# Binder mutations at the surface of a Lichenibacterium ATP-binding cassette protein

The target is an ATP-binding cassette domain-containing protein from Lichenibacterium, and the sequence may represent one domain of it.

Target sequence: MPGSRLIHLIDAAKSFPRVGASPHVVLLPGTISLPTDGRLGVLAGRKAGKTTLLQLLAGTVKPDGGAVTGADPMSPAVNAAPLMHPGLSAVENLRFLARAYGFDADGLLTAAVSLAGSDMLLDRPLKGQDGAKRRNFEAATTFVIPFGCYLVDEVSQIDPEVMARCFALAAHRRAGVIFSTSQPRFVVQHAEAAVTLRDGVLKLFAEPRDAVEDHDTGRHG

Starting minibinder sequence: MPRRKVSKKEKKEVLLEYVIKLFEVLGLDSEKDKEIVRKAERLLDSEEIPDEIYDEAMDKLLEVFEKQGQKTAYLTIKNRIVNILR

In silico complex, binder last:
Amino acid sequence: MPGSRLIHLIDAAKSFPRVGASPHVVLLPGTISLPTDGRLGVLAGRKAGKTTLLQLLAGTVKPDGGAVTGADPMSPAVNAAPLMHPGLSAVENLRFLARAYGFDADGLLTAAVSLAGSDMLLDRPLKGQDGAKRRNFEAATTFVIPFGCYLVDEVSQIDPEVMARCFALAAHRRAGVIFSTSQPRFVVQHAEAAVTLRDGVLKLFAEPRDAVEDHDTGRHG
Amino acid sequence: MPRRKVSKKEKKEVLLEYVIKLFEVLGLDSEKDKEIVRKAERLLDSEEIPDEIYDEAMDKLLEVFEKQGQKTAYLTIKNRIVNILR
């Protein structure tokens, strides 16, 4: 059942200095628990800190104060903390990943290609390839590695068919997904629950449409 | 898909090979760069790989990526190291 596995932000805080201005606050101290076993949508405006929030949940960025704790192994945040270096080919990147995670390299590559549906050149550096194909392939690669919950920054940047295959694979494994977007339609279409992030405050909603309403009110208020 | 347990030492070896490959791909071939690579290659044969080798390599990569305006590439490498070693 969704909501039986959680990640806990316990007085977690994060901000960044800005030249000539007050710090950019991503997260004010507060305590909230987010489900990691379903599809959770993070709805926030541009520059609200969606990317940083996902990096905090992934454990790749540390909070300035408080803690982020949970039992599930969290993926790196797709589109925010890529696993593949652009100077290497898909084959080269996946060979290292397969060894590090204990997979057969050909098997991992085959699964990633199948999930991505990509016609990307696998033996050429990623940096010379189409950005959309690269983003799709990076998403697919992350999802073929078994994590307890997958983090996806800016879900709209992944082709809908690829996203659907990735989410289906996660569901098959009983793994959750936490995805971010500034577009309410993605939350309505794909989320089972949602959270808004505004002015450093997270609010969790069991109904995605309530998060959209909260988000829209904040935009006008 | 079959998966085997990978020891922390094996993960460190894989990451060190990755760092060596990055120095090659980025064309880092000064005498200081070559010494970092030679040190890393010696450590691949050792029983223990100290974490300090990654700090040393990452300091050099940060210097290079800042000069080239490629901070995203640096963050990619840092994130891979963090995620695999955890």
């Amino acid at each position: 059942m969704p909501g039986s596995r959680l990640i806990h932000l316990i007085d977690a805080a994060k901000s960044f200095p800005r030249v000539g201005a007050s710090p950019h606050v991503v997260l004010l101290p507060g305590t909230i628990s987010l489900p990691t076993d379903g599809r959770l949508g993070v709805l926030a405006g541009r520059k609200a800190g969606k990317t940083t929030l996902l990096q905090l949940l992934a454990g790749t960025v540390k909070p300035d104060g408080g803690a982020v704790t949970g039992a599930d192994p969290m993926s790196p945040a797709v589109n925010a903390a890529p696993l593949m270096h652009p100077g290497l080919s898909a084959v080269e990147n996946l060979r290292f990943l397969a060894r590090a995670y204990g997979f057969d390299a050909d098997g991992l590559l085959t699964a990633a290609v199948s999930l991505a549906g990509s016609d990307m050149l696998l033996d050429r550096p990623l940096k010379g390839q189409d950005g959309a194909k690269r983003r799709n392939f990076e998403a697919a690669t992350t999802f073929v590695i078994p994590f307890g919950c997958y983090l996806v920054d800016e879900v709209s940047q992944i082709d809908p068919e690829v996203m659907a295959r990735c989410f289906a694979l996660a569901a098959h494994r009983r793994a959750g997904v936490i995805f971010s977007t500034s577009q309410p339609r993605f939350v309505v279409q794909h989320a089972e629950a949602a959270v808004t992030l505004r002015d450093g405050v997270l609010k969790l909603f069991a109904e995605p449409r309530d998060a959209v309403e909260d988000h829209d009110t904040g935009r006008h208020g | 898909m079959p998966r085997r347990k990978v020891s922390k030492k094996e993960k460190k070896e894989v990451l060190l090979e990755y760092v060596i490959k990055l120095f090659e791909v980025l064309g880092l071939d000064s005498e200081k760069d070559k010494e970092i690579v030679r040190k890393a290659e010696r450590l691949l044969d050792s029983e223990e790989i100290p974490d300090e080798i990654y700090d040393e390599a990452m300091d050099k990569l940060l210097e290079v990526f800042e000069k080239q305006g490629q901070k995203t590439a640096y963050l990619t490498i840092k994130n891979r190291i963090v995620n695999i070693l955890r």

All structures and effects described here are computational predictions, and none has been checked by experiment.

## The N-terminal loop and helix 1

Trial 1 mutates binder proline 2 to tyrosine and valine 25 to alanine. In the starting design, the first reference, Pro2 grazes target Gly102 and Phe103, while Val25 rests on target Gly87 and Leu88. Predicted binding is reduced, and the reference stays. The variant cannot be placed reliably, so lost packing at position 25 and a less constrained loop both remain possible causes.

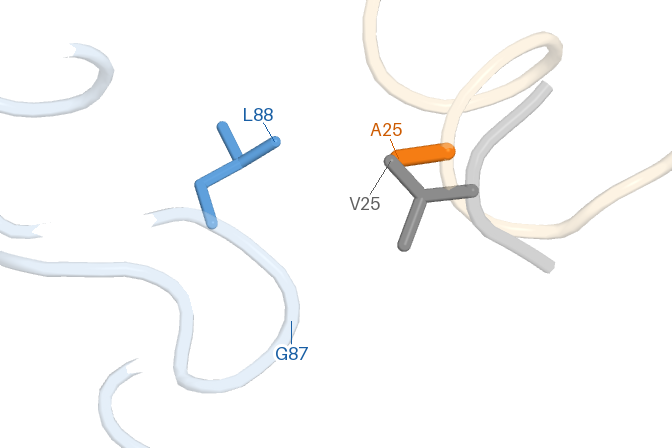
Binder valine 25 to alanine beside target Gly87 and Leu88, with the old side chain gray, the new one orange and target residues blue. Throughout, dashed lines are the polar contacts of just the one model drawn; the text counts only contacts that most of the models share.

Trial 2 changes valine 6 to leucine, glutamate 17 to glutamine and lysine 21 to isoleucine. Val6 packs against target Ala100 and Tyr101, and Glu17 forms a salt bridge with target Arg99. Lys21 lies across target Leu88 and Phe96 and pairs with target Glu92. Computed binding goes down sharply, and the mutations are dropped. No dependable binding geometry emerges, but neither Gln17 nor Ile21 can form a salt bridge, which may contribute.

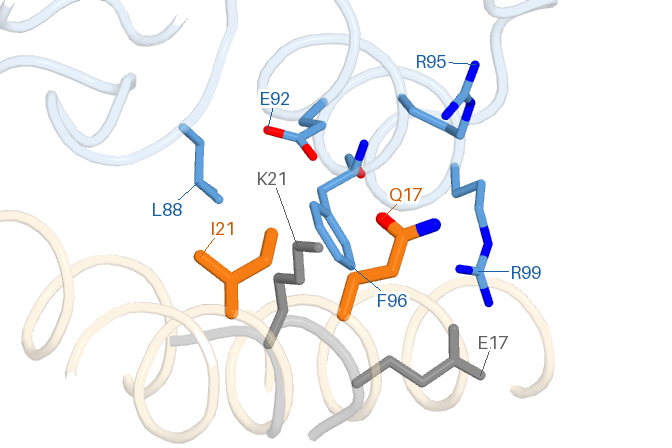
Lysine 21 to isoleucine and glutamate 17 to glutamine, overlaid on the reference pose near target Glu92, Phe96 and Arg99.

## Helix 4 and the flanking contacts

Trial 3 mutates arginine 80 to methionine in helix 4. The arginine hydrogen-bonds to target Asn93 and the backbone of target Leu83, and packs against target Leu97. Predicted binding is greatly improved, and this variant becomes the reference. Met80 only brushes target Leu83 and Leu97, but binder Tyr18 gains hydrogen bonds to target Asn93 and the target His85 backbone. Binder Met1 also reaches target Ala111, while Val6, Thr76 and Ile77 lose some packing. Arginine is costly to strip of water, so replacing it probably relieves a partly buried charge while letting Tyr18 satisfy the nearby polar groups.

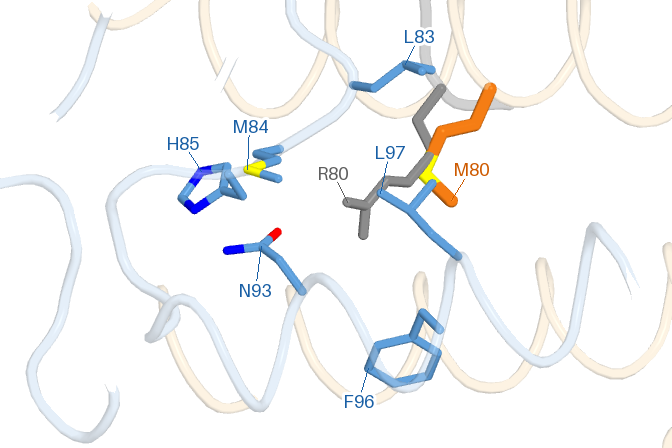
Arginine 80 to methionine among target Leu83, His85, Asn93 and Leu97.

Trial 4 combines arginine 3 to glutamine, arginine 42 to glutamate and asparagine 79 to phenylalanine. Arg3 hydrogen-bonds to the target Tyr101 backbone and leans on target Phe103, whereas Arg42, in helix 2, has no persistent target contact. Asn79 touches target Thr60 and Ala81 and hydrogen-bonds to the target Pro82 backbone. The calculation strongly favors this set, which becomes the reference. Gln3 preserves the arginine's interactions, and Glu42 stays off the interface. Phe79 spreads over target Thr60, Ser75, Pro76, Leu83 and Phe147, and binder Leu22 and Met80 gain packing. An aromatic ring on this largely nonpolar patch is a plausible source of the gain, although no mutation is tested alone.

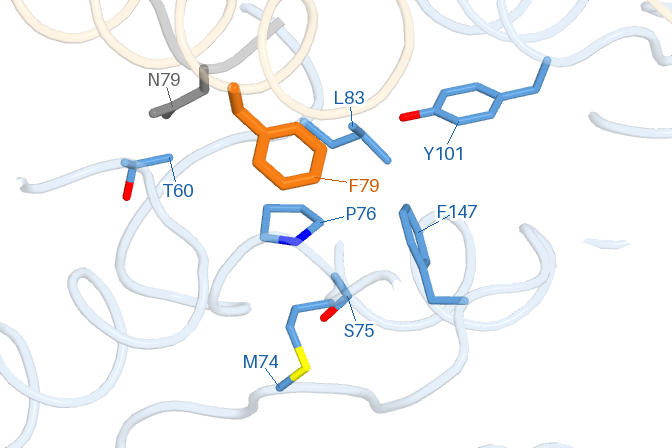
Asparagine 79 to phenylalanine beside target Thr60, Pro76, Leu83 and Phe147.

Trial 5 changes arginine 4 to histidine, glutamate 17 to asparagine and asparagine 83 to aspartate. Binder Arg4 contacts target Gly102 through packing and a backbone hydrogen bond, Glu17 pairs with target Arg99, and Asn83 hydrogen-bonds to target Tyr101. The combination is expected to hurt considerably and is not kept. His4 retains its contacts and adds target Phe103, and Asp83 keeps its hydrogen bond, but Asn17 merely skims target Phe96. The missing salt bridge is one likely cost, and a new charge at binder position 83 could be another.

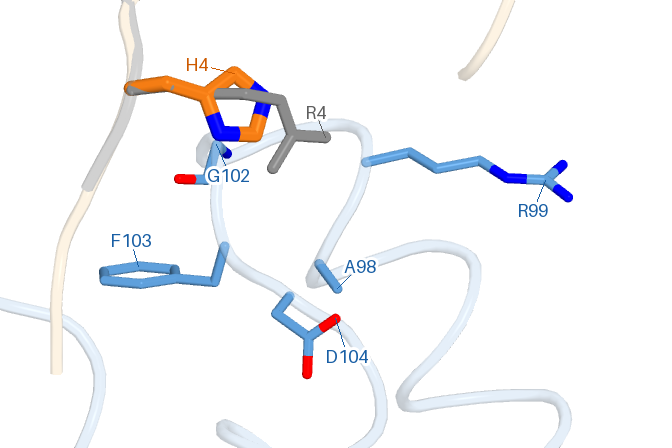
Arginine 4 to histidine near target Gly102 and Phe103.

Trial 6 mutates threonine 76 to alanine. In the reference, this binder residue hydrogen-bonds to the target Pro82 backbone and packs against target Leu83. Predicted binding is essentially unchanged, so the threonine stays. Ala76 hardly reaches either partner, suggesting that these contacts contribute little or that alanine's preference for helices offsets their loss.

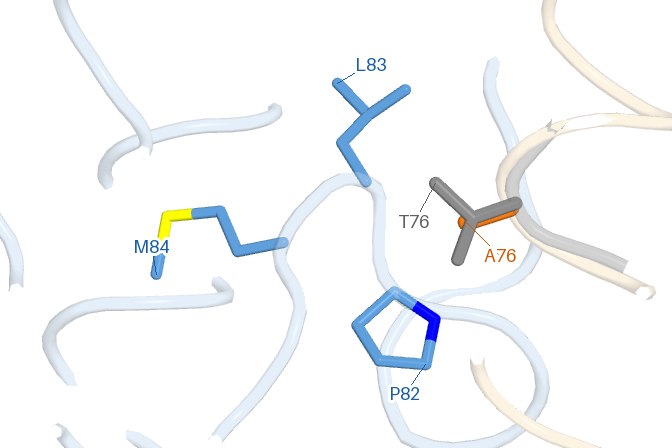
Threonine 76 to alanine next to target Pro82, Leu83 and Met84.

## Charged positions and the edges of the interface

Trial 7 shortens binder glutamate 17 to aspartate, at the salt bridge with target Arg99. Computed binding holds about level, and the reference keeps its glutamate. Asp17 still forms the bridge. Alongside the neutral replacements in trials 2 and 5, this suggests that charge matters more here than length.

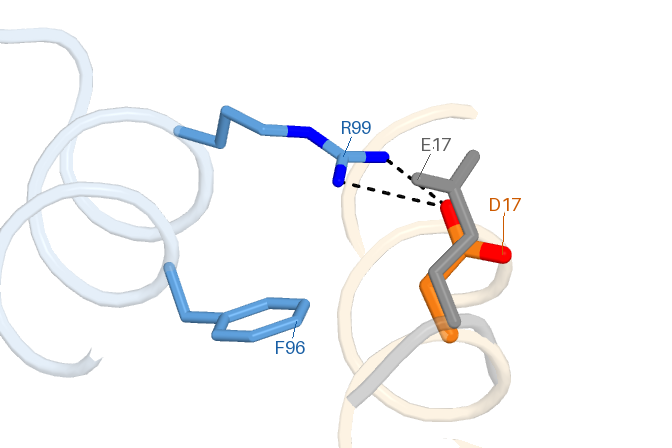
Glutamate 17 to aspartate facing target Phe96 and Arg99.

Trial 8 introduces glutamine 3 to asparagine, leucine 26 to glutamine and phenylalanine 79 to threonine. Gln3 engages the target Tyr101 backbone and Phe103, Leu26 lightly touches target His85, and Phe79 covers the patch around target Pro76. These mutations are predicted to destabilize the complex substantially and are discarded. Asn3 trades the glutamine's contacts for a backbone hydrogen bond with target Gly102, Gln26 remains marginal, and Thr79 reaches only target Pro76 and Leu83. Binder Tyr18 also loses target Leu88 and Asn93. The shorter side chains at 3 and 79 may leave the binder less well seated.

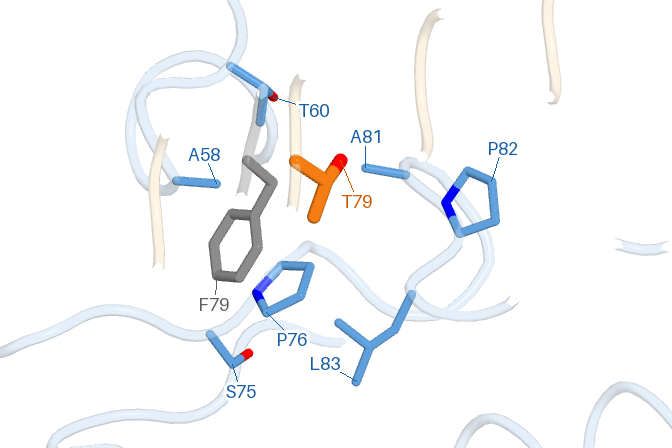
Phenylalanine 79 to threonine near target Thr60, Pro76 and Leu83.

Trial 9 mutates arginine 38 to glutamate, at a helix 2 position with no lasting target contact. The calculation is roughly indifferent, and the reference stands. Glu38 also stays clear of the target, which probably explains why reversing the charge matters so little.

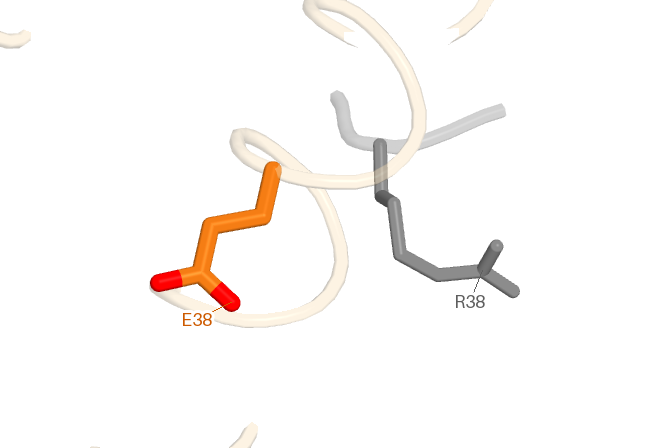
Arginine 38 to glutamate, with no target residue close enough to be drawn.

Trial 10 changes glutamine 3 to isoleucine, glutamate 10 to tryptophan and alanine 73 to glutamine. Gln3 hydrogen-bonds to the target Tyr101 backbone and rests on target Phe103, Glu10 has no regular partner, and Ala73 grazes target His85. Predicted binding is greatly reduced, so none is retained. Ile3 packs against target Phe103 and Pro146 but loses the hydrogen bond. Trp10 bonds to the target Arg99 backbone and Gln73 to target His85, while binder Tyr18 loses its bond to target Asn93 and Met80 its packing on target Leu97. The new peripheral contacts may come at the expense of more useful central ones.

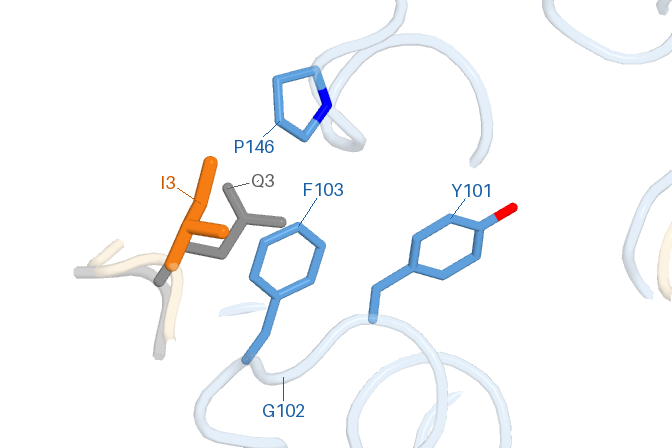
Glutamine 3 to isoleucine beside target Tyr101, Phe103 and Pro146.

## The nonpolar faces of helices 1 and 4

Trial 11 combines phenylalanine 79 to methionine, valine 82 to threonine and isoleucine 84 to leucine. Phe79 spans the patch from target Thr60 to Phe147, Val82 just reaches target Gly59, and Ile84 sits on target Ala100 and Tyr101. Computed binding goes down, and the reference is kept. Thr82 packs against target Gly59 and Leu84 preserves the isoleucine's contacts, but Met79 misses target Ser75 and Phe147. A flexible chain may cover this patch less well than a ring, though the other mutations could share the cost.

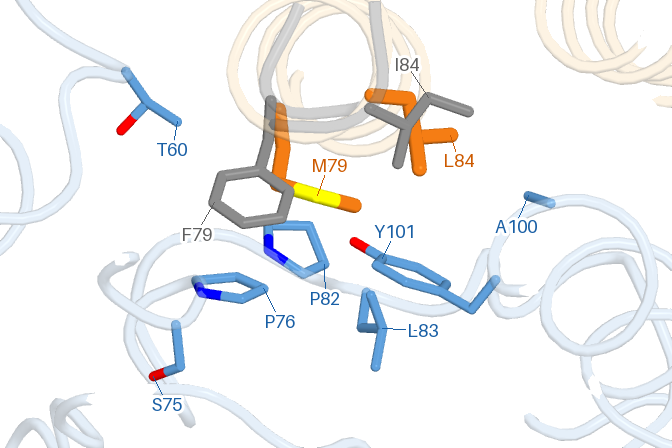
Phenylalanine 79 to methionine and isoleucine 84 to leucine, with target Pro76, Leu83, Ala100 and Tyr101.

Trial 12 mutates tyrosine 18 to arginine and asparagine 83 to methionine. Tyr18 packs against target Leu88 and Phe96 and hydrogen-bonds to target Asn93 and the His85 backbone, while binder Asn83 bonds to target Tyr101. The pair is strongly disfavored by the calculation and is set aside. The variant's placement is too uncertain to assign contacts. Arg18 would put a charge into the region that Arg80 once occupied, which may be unfavorable for similar reasons.

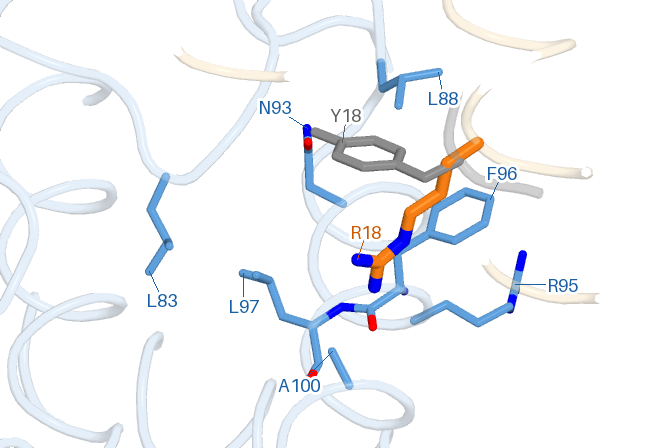
Tyrosine 18 to arginine, superimposed on the reference pose near target Leu88, Asn93 and Phe96.

Trial 13 changes only leucine 22 to glutamine, where the binder packs against target His85 and Leu88. This mutation is expected to hurt, so the leucine remains. Gln22 keeps touching target His85 and adds a hydrogen bond to it, but leaves target Leu88. Binder Phe79 also loses target Leu83 and Phe147. The polar contact apparently does not repay the lost nonpolar packing.

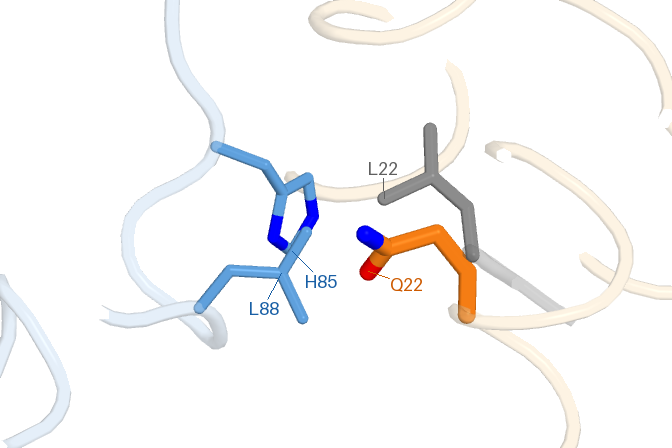
Leucine 22 to glutamine against target His85 and Leu88.

Trial 14 makes the mutations valine 14 to methionine, tyrosine 18 to lysine and methionine 80 to tyrosine. Val14 nestles against target Phe96, Arg99 and Ala100, Tyr18 packs and hydrogen-bonds between target His85 and Phe96, and Met80 touches target Leu97. Computed binding falls steeply, and the reference stays. The model finds no convincing arrangement for this complex. A charge at position 18 is again suspect, but the larger residues at 14 and 80 could also crowd the interface.

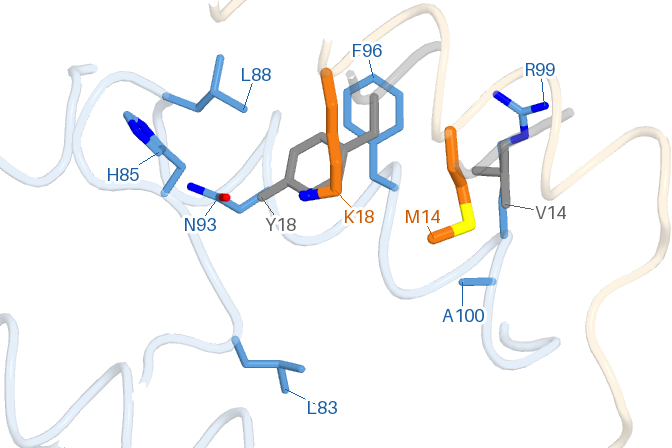
Tyrosine 18 to lysine and valine 14 to methionine, laid onto the reference pose near target Leu88, Asn93, Phe96 and Ala100.

## The rim of helix 4 and neighboring sites

Trial 15 mutates binder leucine 75 to tryptophan, at a position that only skims target Thr60. Predicted binding is about the same, and the mutation is not adopted. Trp75 does pack against target Thr60, but extra bulk at this edge seems to add little.

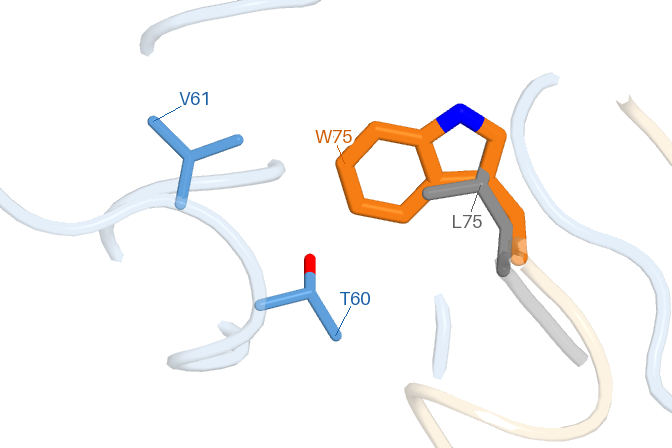
Leucine 75 to tryptophan near target Thr60 and Val61.

Trial 16 pairs leucine 75 to alanine with isoleucine 84 to tyrosine. Leu75 brushes target Thr60, and Ile84 rests on target Ala100 and Tyr101. The pair is expected neither to help nor to hurt appreciably, leaving the reference in place. Ala75 contacts target Ala81, and Tyr84 keeps the packing while adding a hydrogen bond to the target Ala100 backbone. Binder Met80 gains target Phe96, but Tyr18 loses its bond to target Asn93 and Lys21 loses its packing. Gains and losses may cancel.

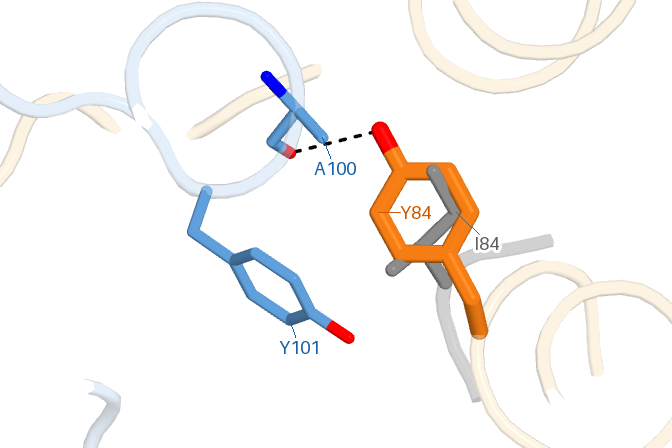
Isoleucine 84 to tyrosine beside target Ala100 and Tyr101.

Trial 17 changes glutamate 42 to arginine, restoring the starting residue, and asparagine 83 to threonine. Glu42 lies off the interface, and Asn83 hydrogen-bonds to target Tyr101. Predicted binding is improved, and this variant becomes the reference. Arg42 has no stable target contact, while Thr83 exchanges the hydrogen bond for packing against target Pro76, Leu83 and Phe147. Binder Phe79 gives up target Ser75 and Pro76, and binder Val6 and Lys11 gain contact with target Ala100. Threonine's methyl group plausibly suits the nonpolar patch, although its effect is not separated from the charge reversal.

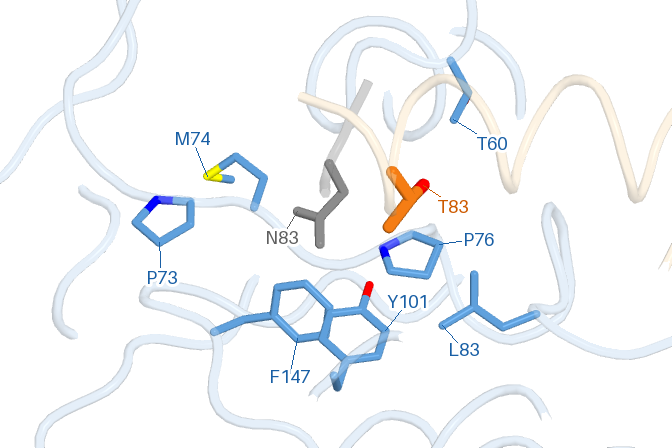
Asparagine 83 to threonine among target Pro76, Leu83, Tyr101 and Phe147.

Trial 18 combines valine 6 to alanine, valine 14 to serine and alanine 73 to arginine. Val6 packs against target Ala100 and Tyr101, Val14 against target Phe96, Arg99 and Ala100, and Ala73 lies at the fringe of target His85. The set is predicted to destabilize the complex severely and is not carried forward. No reliable placement is obtained. Shrinking both valines could uncover the surface around target Ala100, and Arg73 may be too bulky.

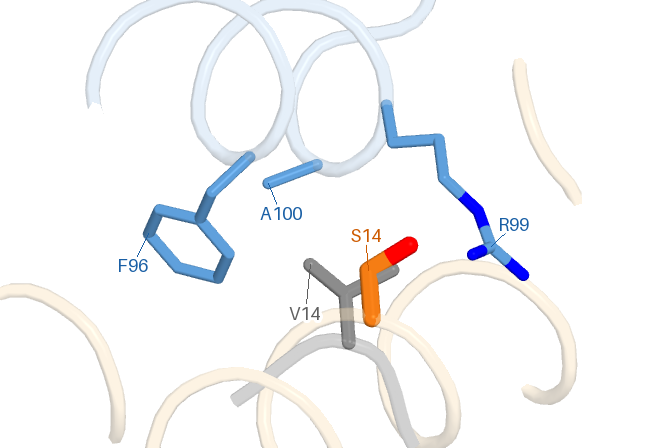
Valine 14 to serine facing target Phe96, Arg99 and Ala100.

## The interface as a whole

The best design is the reference from trial 17. It differs from the start by arginine 3 to glutamine, asparagine 79 to phenylalanine, arginine 80 to methionine and asparagine 83 to threonine. Its predicted binding is greatly improved over the start, and its interface is modelled with confidence.

Final minibinder sequence: MPQRKVSKKEKKEVLLEYVIKLFEVLGLDSEKDKEIVRKAERLLDSEEIPDEIYDEAMDKLLEVFEKQGQKTAYLTIKFMIVTILR

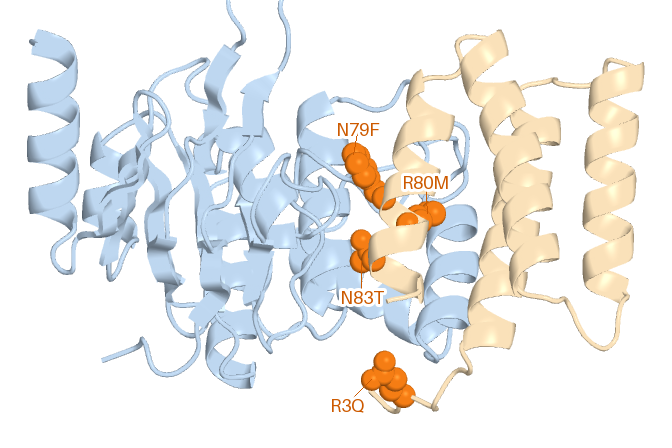
The whole final complex, with the target pale blue, the binder pale orange and side chains that differ from the start as orange spheres.

The predictions favor a mostly nonpolar center with a few well-placed polar groups. Single mutations give the clearest guidance: methionine over arginine at binder position 80, leucine over glutamine at 22, and either glutamate or aspartate at 17, opposite target Arg99.

Combined mutations suggest the rest. Binder Tyr18 supplies a ring for target Leu88 and Phe96 and a hydroxyl for nearby polar groups, with Lys21 and Val25 extending the packing. Valines at 6 and 14 cover the surface around target Ala100, where position 84 appears to accept isoleucine or tyrosine. Phe79 and Thr83 share the patch formed by target Thr60, Pro76, Ala81, Leu83 and Phe147. Position 3 seems to want a long polar side chain that reaches the target Tyr101 backbone.

Binder positions 38, 75 and 76 tolerate the changes tried without predicted gain. The calculations argue against positive charge at 18 or 80, a neutral residue at 17, smaller side chains at 14 or 79, and added hydrogen bonds that displace nonpolar packing.